Mutations in a minibinder against a Spiroplasma YigZ family protein

The target was a YigZ family protein from an unclassified Spiroplasma.

Target sequence: MKVIDDALHKIEYTIKNSRFICLIKYVTTEKDARQFINQYLDPKATHNCYCYITNNNEIQKYDDDKEPIRTAGFAMLTYLQKQNITNIVVLNIRYFGKILLGKSRLIHAYKFGLQKLFLNLKLYPLEIIYEYTISFPYEHQKLINKIIKEHQGNIIKQLYSEVIMITFTSNKNTWQHLLPNNTKFAKQTIIQKRKLKND

Starting binder sequence: LVVFDENGLPLDDEEAEEVLDELEEQGYSEEDLRRAAAENGNPSKFEVNGKTVVVAPEEALSSANDGDQEKAEALVEFFIALEDLLDSN

This is the structural model for those sequences.
């Protein structure tokens, strides 16, 4: 999965006298996607079409806003899915220019905003990192430290009380099977943008 | 030259250079690629290390930052051709 940068990106273009304004932004939640749409839509426009993919590709929505079915928001959503891009909101605002485009041309006109924006945008791979918090008796300290080291876990916090508690990170989601049965654990998924070498 | 991946996204400069170097090793010089693009005005599809790439002249995208309707419509036609080429796998 890939994501855009954190900036607001905007392009304006004209196809068959219709004026389009395409806006995109990185968002992680559906709430933030809808807030962006509400902030930037124009009630005076002929159509305010949108799509978004949020929650690391778990939520996907679109609206064609009275364009022919599956021509605007749907076409832009399908394009993003093909590119394996996530955590993005797209709003494409159209002011009708008195020339009908037909369904096929309209699909391409809406996708064009994304295609043109992506000519100059850098895309960043998402890295999925798991954060484990484990607690265990002191007699297991050497064993558990050895297991974490051997499986390339990155320890970020240790606390010593009635039991030992370790917080560590890993790119692997298989740790439950490696740890002793009397180990209490909690797992959180952390997702972060991976910086590319040329950044 | 501009290089697109199998999904129609442009490669960055470093990735594009690697692809163009591999194409030269396959016998496709940069000069030959520019000549082929100029003759047809259409992008060309290649296989590099088992991956599909599309090479196009940067002149095909020369109007990308211009709001001119005529140039925008020409660029729409380019993206249609790109998608058709990629979908013909």

Every structure and every effect on binding that you will meet here was predicted by computation, and none was measured.

1. We begin with p.Leu61Gln, in a loop of the starting binder, our first parent. Against the target, it made for an essentially unchanged binder in the prediction. Leu61 had only grazed the target's Leu119, and the glutamine only grazed the target's Lys116, so there was probably little to lose or gain. The parent stayed.

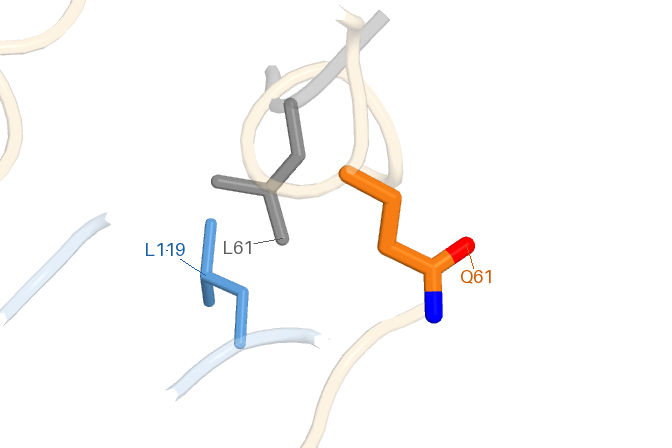
The p.Leu61Gln site beside target Leu119, with the old side chain in gray, the new one in orange and the target in blue. Each close-up shows one of several predicted models, with close polar atoms joined by dashes; only those that persist from model to model count as bonds in the text.

2. The predicted affinity conferred by p.Leu9Val, in another loop, trailed that of the parent. Leu9 had rested against the target's Gln83, Phe118 and Leu123, whereas valine reached only Gln83. Valine is also hydrophobic, but it is a carbon shorter, and that reach seemed to matter. The mutation was dropped.

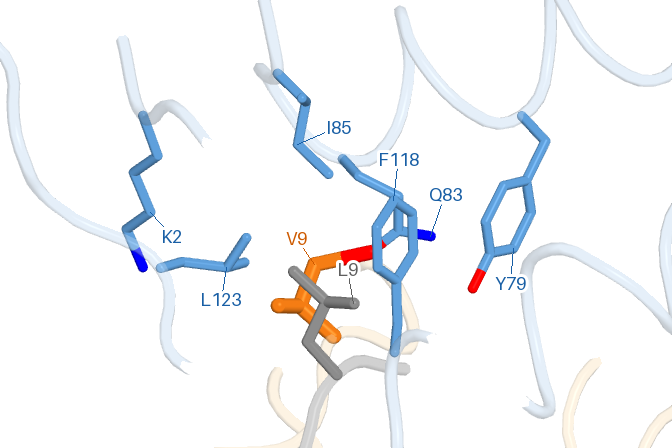
The p.Leu9Val site, with target residues including Gln83, Phe118 and Leu123.

3. The sequence containing p.Asn65Ser and p.Gln69Glu was predicted to bind about as tightly as the parent. In its loop, Ser65 gave up the asparagine's faint contact with target Lys116 and Asn120. On helix 3, Glu69 kept the packing against target Thr14 and the hydrogen bond to the backbone of Asn17, and added one to the backbone of Lys16. The pair was not kept.

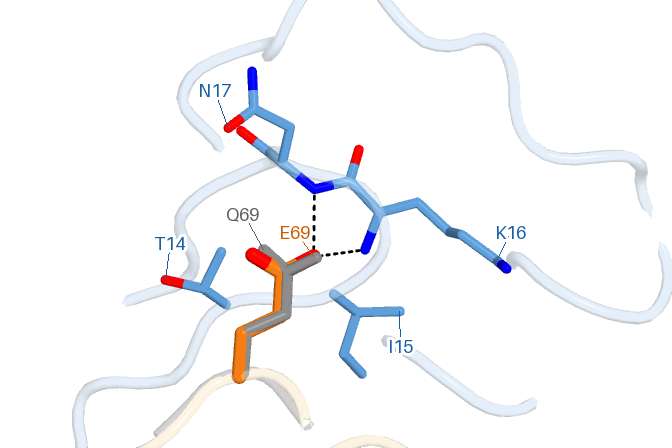
The p.Gln69Glu site beside target Thr14, Ile15, Lys16 and Asn17.

4. With p.Glu77Arg, on helix 3, the direction of predicted binding was steeply downward. Glu77 had formed a salt bridge with the target's Arg105. The mutant could not be placed reliably on the target, so its contacts were unknown, but putting a positive charge opposite an arginine plausibly turned attraction into repulsion. The parent stood.

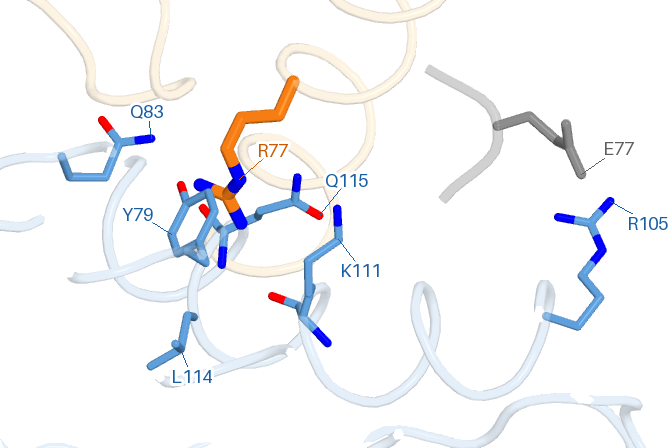
The p.Glu77Arg mutant laid onto the parent's pose, with target residues including Arg105, Lys111 and Gln115.

5. The computed binding call for p.Val76Leu, one residue earlier on that helix, was a gain. Valine had packed against the target's Phe112 alone, while leucine also reached Ile15 and His108. The binder's Phe79 picked up a contact with target Lys116 as well. The longer side chain probably filled the space between the target's strand and helix more completely. This mutant became the parent.

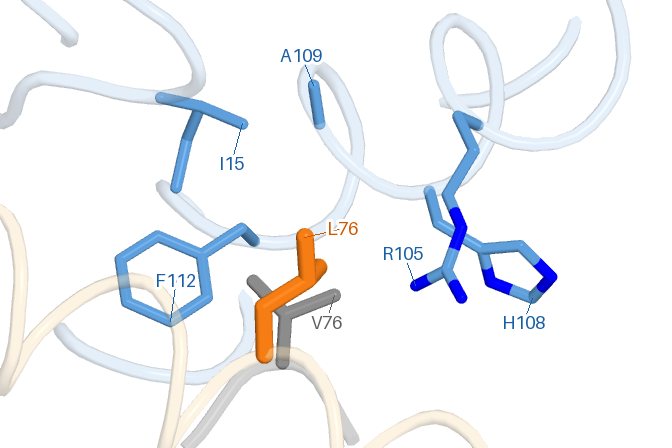
The p.Val76Leu site among target Ile15, Arg105, His108, Ala109 and Phe112.

6. The mutant carrying p.Gln69Glu, p.Leu75Gln and p.Glu77Asp, all on helix 3, showed a gain in predicted affinity. Glu69 again added a hydrogen bond to the backbone of target Lys16. Gln75 lay against target Phe112 and Lys116 as leucine had, but its amide also hydrogen-bonded to the lysine. Asp77 preserved the salt bridge to target Arg105, which now also paired with the binder's Glu73 and touched its Leu76. Elsewhere, binder Asn7 met target Lys82, while binder Ala64 and Ala72 lost their contacts. A richer polar network may explain the gain, though no single mutation could be credited. All three passed into the new parent.

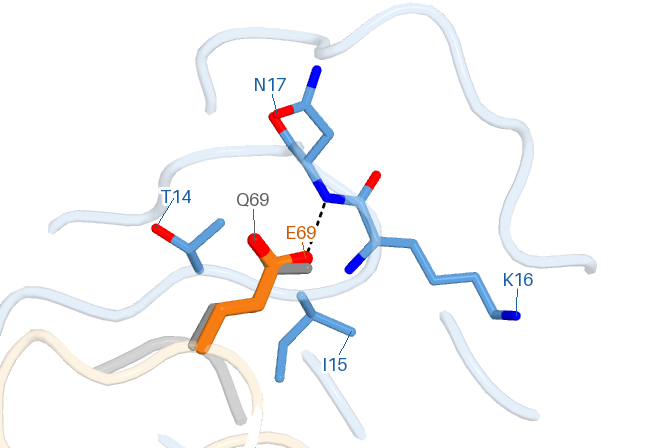
The p.Gln69Glu site in this mutant, with target Thr14 through Asn17.

7. Together, p.Asn7Ser and p.Phe79Thr made for a far worse predicted binder. In its loop, Ser7 kept the backbone hydrogen bond to target Gln83 and added one from its side chain. On helix 3, Phe79 had spread across the target's Phe112, Gln115, Lys116 and Leu119, and threonine no longer reached Lys116 or Leu119. Losing the broad ring was the likelier cause, although neither mutation was tried alone. Both were discarded.

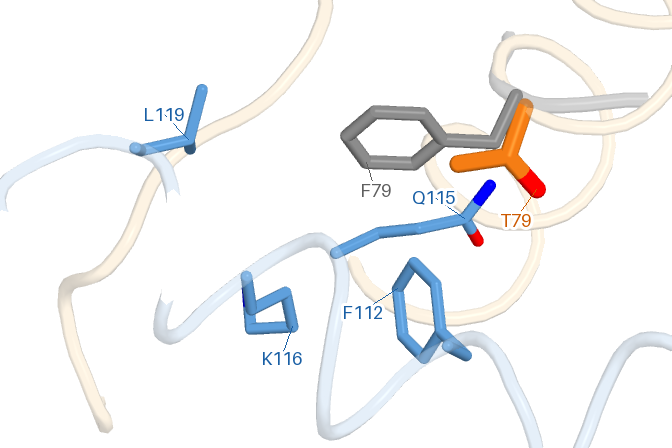
The p.Phe79Thr site facing target Phe112, Gln115, Lys116 and Leu119.

8. The modelled affinity conferred by p.Leu9Val, p.Phe79Gln and p.Asp87Gln fell far short of the parent's. No trustworthy arrangement of the complex emerged, so we can reason only from what was removed. Binder Asp87 had merely brushed target Lys82, but Leu9 and Phe79 had both covered hydrophobic surface. Valine at position 9 had already been unfavorable alone, and a polar residue at 79 may have compounded that. The parent remained.

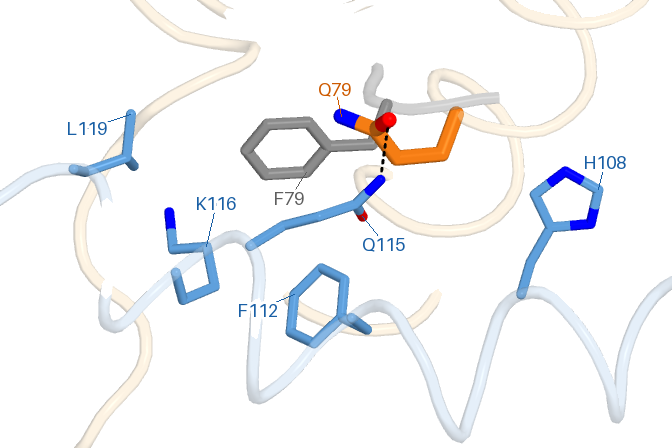
The p.Phe79Gln site with target His108, Phe112, Gln115, Lys116 and Leu119.

9. The sequence containing p.Asp5Leu, p.Ile80Ser and p.Asp87Trp was expected to bind far more loosely. Leu5, in a loop, found no lasting partner, where aspartate had skimmed target Gln83. On helix 3, Ser80 still touched target His108 and now hydrogen-bonded to it, and Trp87 settled against the target's Tyr79 and Lys82. Meanwhile, binder Asn7 lost target Lys82, and binder Glu73 lost target Ile15. These mixed changes did not readily explain so large a fall, and none of the mutations was retained.

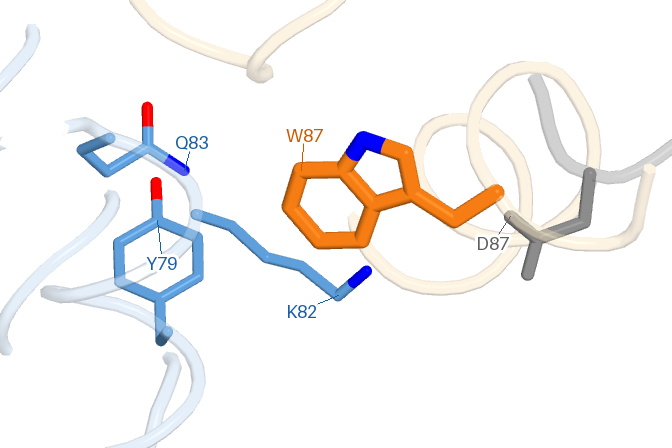
The p.Asp87Trp site beside target Tyr79, Lys82 and Gln83.

10. For p.Leu76Phe with p.Phe79Met, predicted binding moved sharply downward. Phe76 kept all of leucine's partners and added target Ala109, while Met79 let go of target Lys116. Further along the helix, binder Glu69 lost its hold on target Thr14 and the Lys16 backbone. Perhaps the bulky ring at 76 nudged the helix, or perhaps flexible methionine was a poor substitute for a flat ring at 79. The parent was kept.

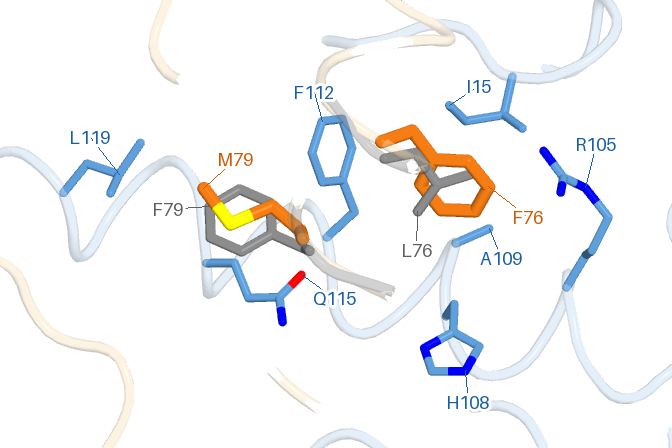
The p.Leu76Phe and p.Phe79Met sites, with target residues including Ile15, Ala109, Phe112 and Leu119.

11. The computed call for p.Leu76Ser with p.Phe79Tyr was a large loss. Ser76 touched only target Phe112, giving up Ile15, Arg105 and His108. The binder's new tyrosine held target Phe112 and Gln115 but not Lys116 or Leu119, and binder Glu73 lost its salt bridge to target Arg105. Thinner packing at both positions was a plausible cause, and the pair was set aside.

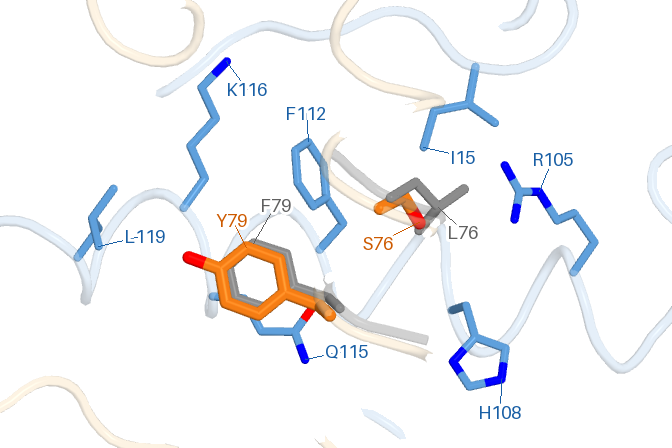
The p.Phe79Tyr and p.Leu76Ser sites, with target residues including Ile15, His108, Phe112 and Gln115.

12. The loop mutant p.Ala64Lys came out roughly level with the parent in predicted affinity. Neither alanine nor lysine engaged the target consistently. Nearby, binder Ser62 and Asp66 gained polar contacts with target Lys116, as did binder Ser63 with target Asn120, but these brought no clear benefit. Alanine stayed.

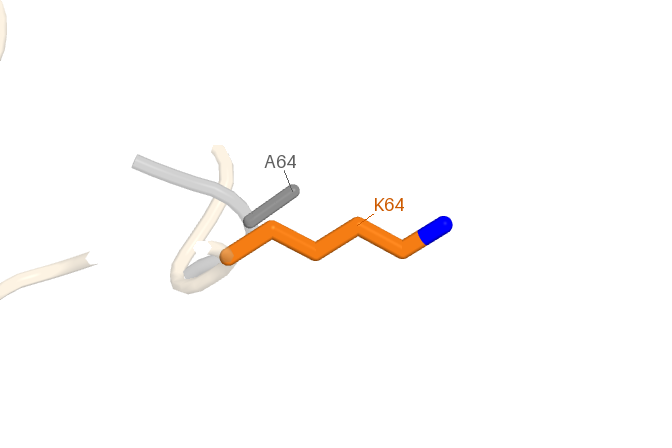
The p.Ala64Lys site, with no target residue near enough to be drawn.

13. The combination of p.Pro10Trp, p.Glu69Ser and p.Gln75Asp made for much the same binder in the prediction. In its loop, Trp10 extended proline's contact with target Leu119 to Asn120 and Leu121. Asp75 formed a salt bridge with target Lys116 in place of glutamine's packing and hydrogen bond there. Ser69 still touched target Thr14 but lost the hydrogen bonds to the backbone of Lys16 and Asn17. Gains and losses may have cancelled, and the parent did not change.

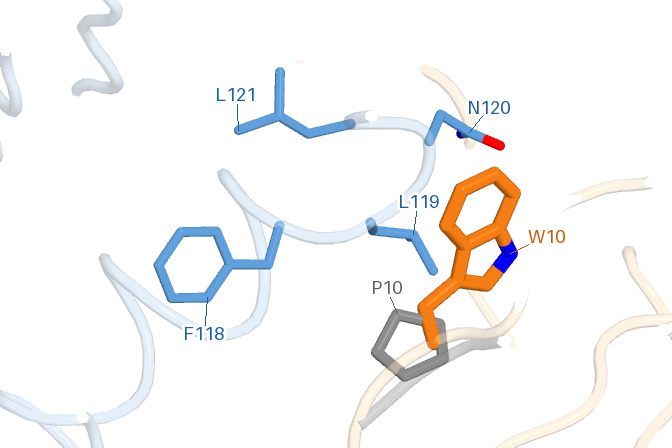
The p.Pro10Trp site beside target Phe118, Leu119, Asn120 and Leu121.

14. The predicted affinity conferred by p.Ala36Glu and p.Asn65Val exceeded that of the parent. Position 36, on helix 2, had no stable target contact before or after. In the loop, Asn65 had been similarly unengaged, but valine nestled against the target's Ile11 and Lys116. The backbone of binder Ser63 also bonded to that lysine, although binder Asp66 came near the like-charged target Glu12. The new hydrophobic contact was the more obvious explanation, but it was not isolated. Both mutations were carried forward.

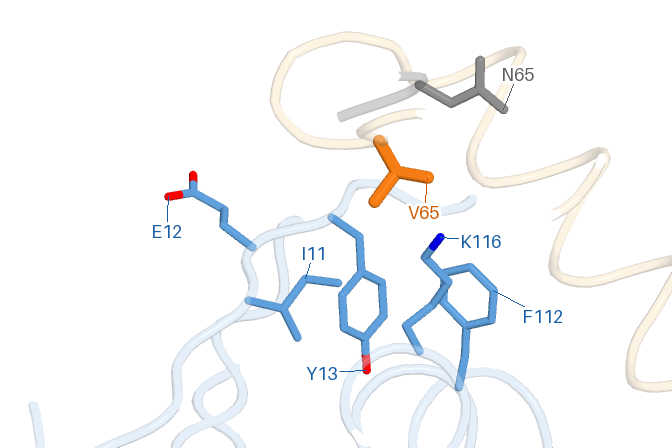
The p.Asn65Val site among target Ile11, Glu12, Tyr13, Phe112 and Lys116.

15. The sequence containing p.Leu9Glu, p.Gln75Leu and p.Asp77Glu was predicted to bind much more loosely. Glu9 gained a salt bridge to target Lys2 and kept Gln83, but left Phe118 and Leu123, just as valine had. Leu75 could not hydrogen-bond to target Lys116, while Glu77 still paired with target Arg105. Binder Val65 also slipped off target Ile11. Lost hydrophobic packing at position 9 probably contributed, as the two reversions may have. The mutant was dropped.

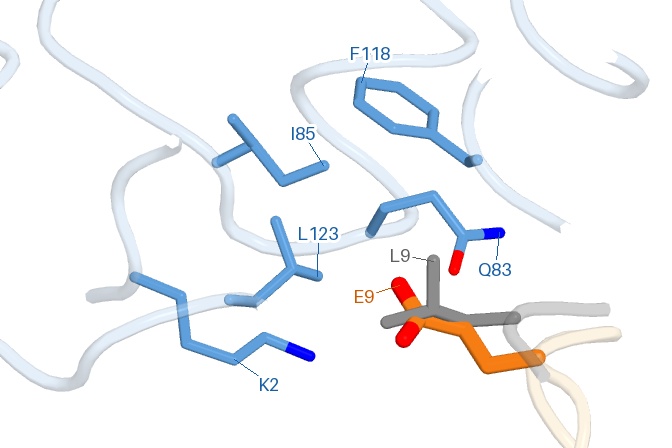
The p.Leu9Glu site among target Lys2, Gln83, Ile85, Phe118 and Leu123.

The best design, then, was mutant 14, which was predicted to bind far better than the starting sequence and had a confidently modelled interface. It carried p.Ala36Glu, p.Asn65Val, p.Gln69Glu, p.Leu75Gln, p.Val76Leu and p.Glu77Asp.

Final binder sequence: LVVFDENGLPLDDEEAEEVLDELEEQGYSEEDLRREAAENGNPSKFEVNGKTVVVAPEEALSSAVDGDEEKAEAQLDFFIALEDLLDSN

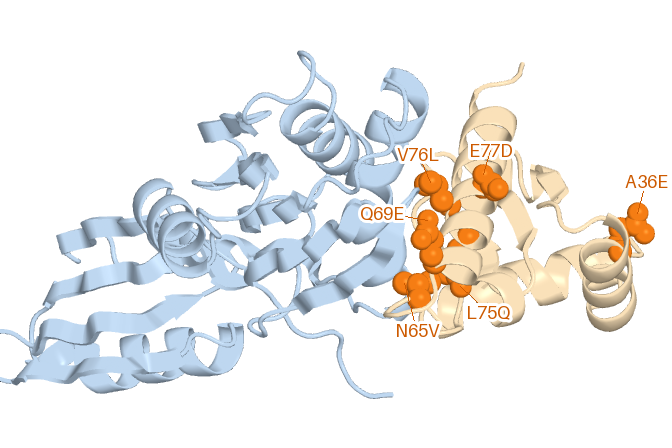
The whole final complex, with the target in pale blue, the binder in pale orange and the side chains that differ from the start as orange spheres.

So what did this target want from a binder? The predictions favored a hydrophobic center on helix 3, with leucine at 76 reaching target Ile15, His108 and Phe112, and phenylalanine at 79 stretching from target Phe112 to Leu119. From the loops, they favored leucine at 9 against target Phe118 and Leu123, and probably valine at 65 against target Ile11.

Around that center, they favored polar partners, above all an acid at 77 facing target Arg105. Binder Glu69, bonded to the target's loop backbone, and Gln75, bonded to target Lys116, were favored as a set with Asp77. The binder's Glu83 and Asp87 paired with target Lys111 and Lys82, though their worth was never isolated.

The predictions argued against arginine at 77 and a shortened side chain at 9. Every mutant that replaced Phe79, made Leu76 larger or smaller, put a charge at 9 or swapped Ile80 for serine also fared far worse, but each carried other mutations, so those warnings were less certain.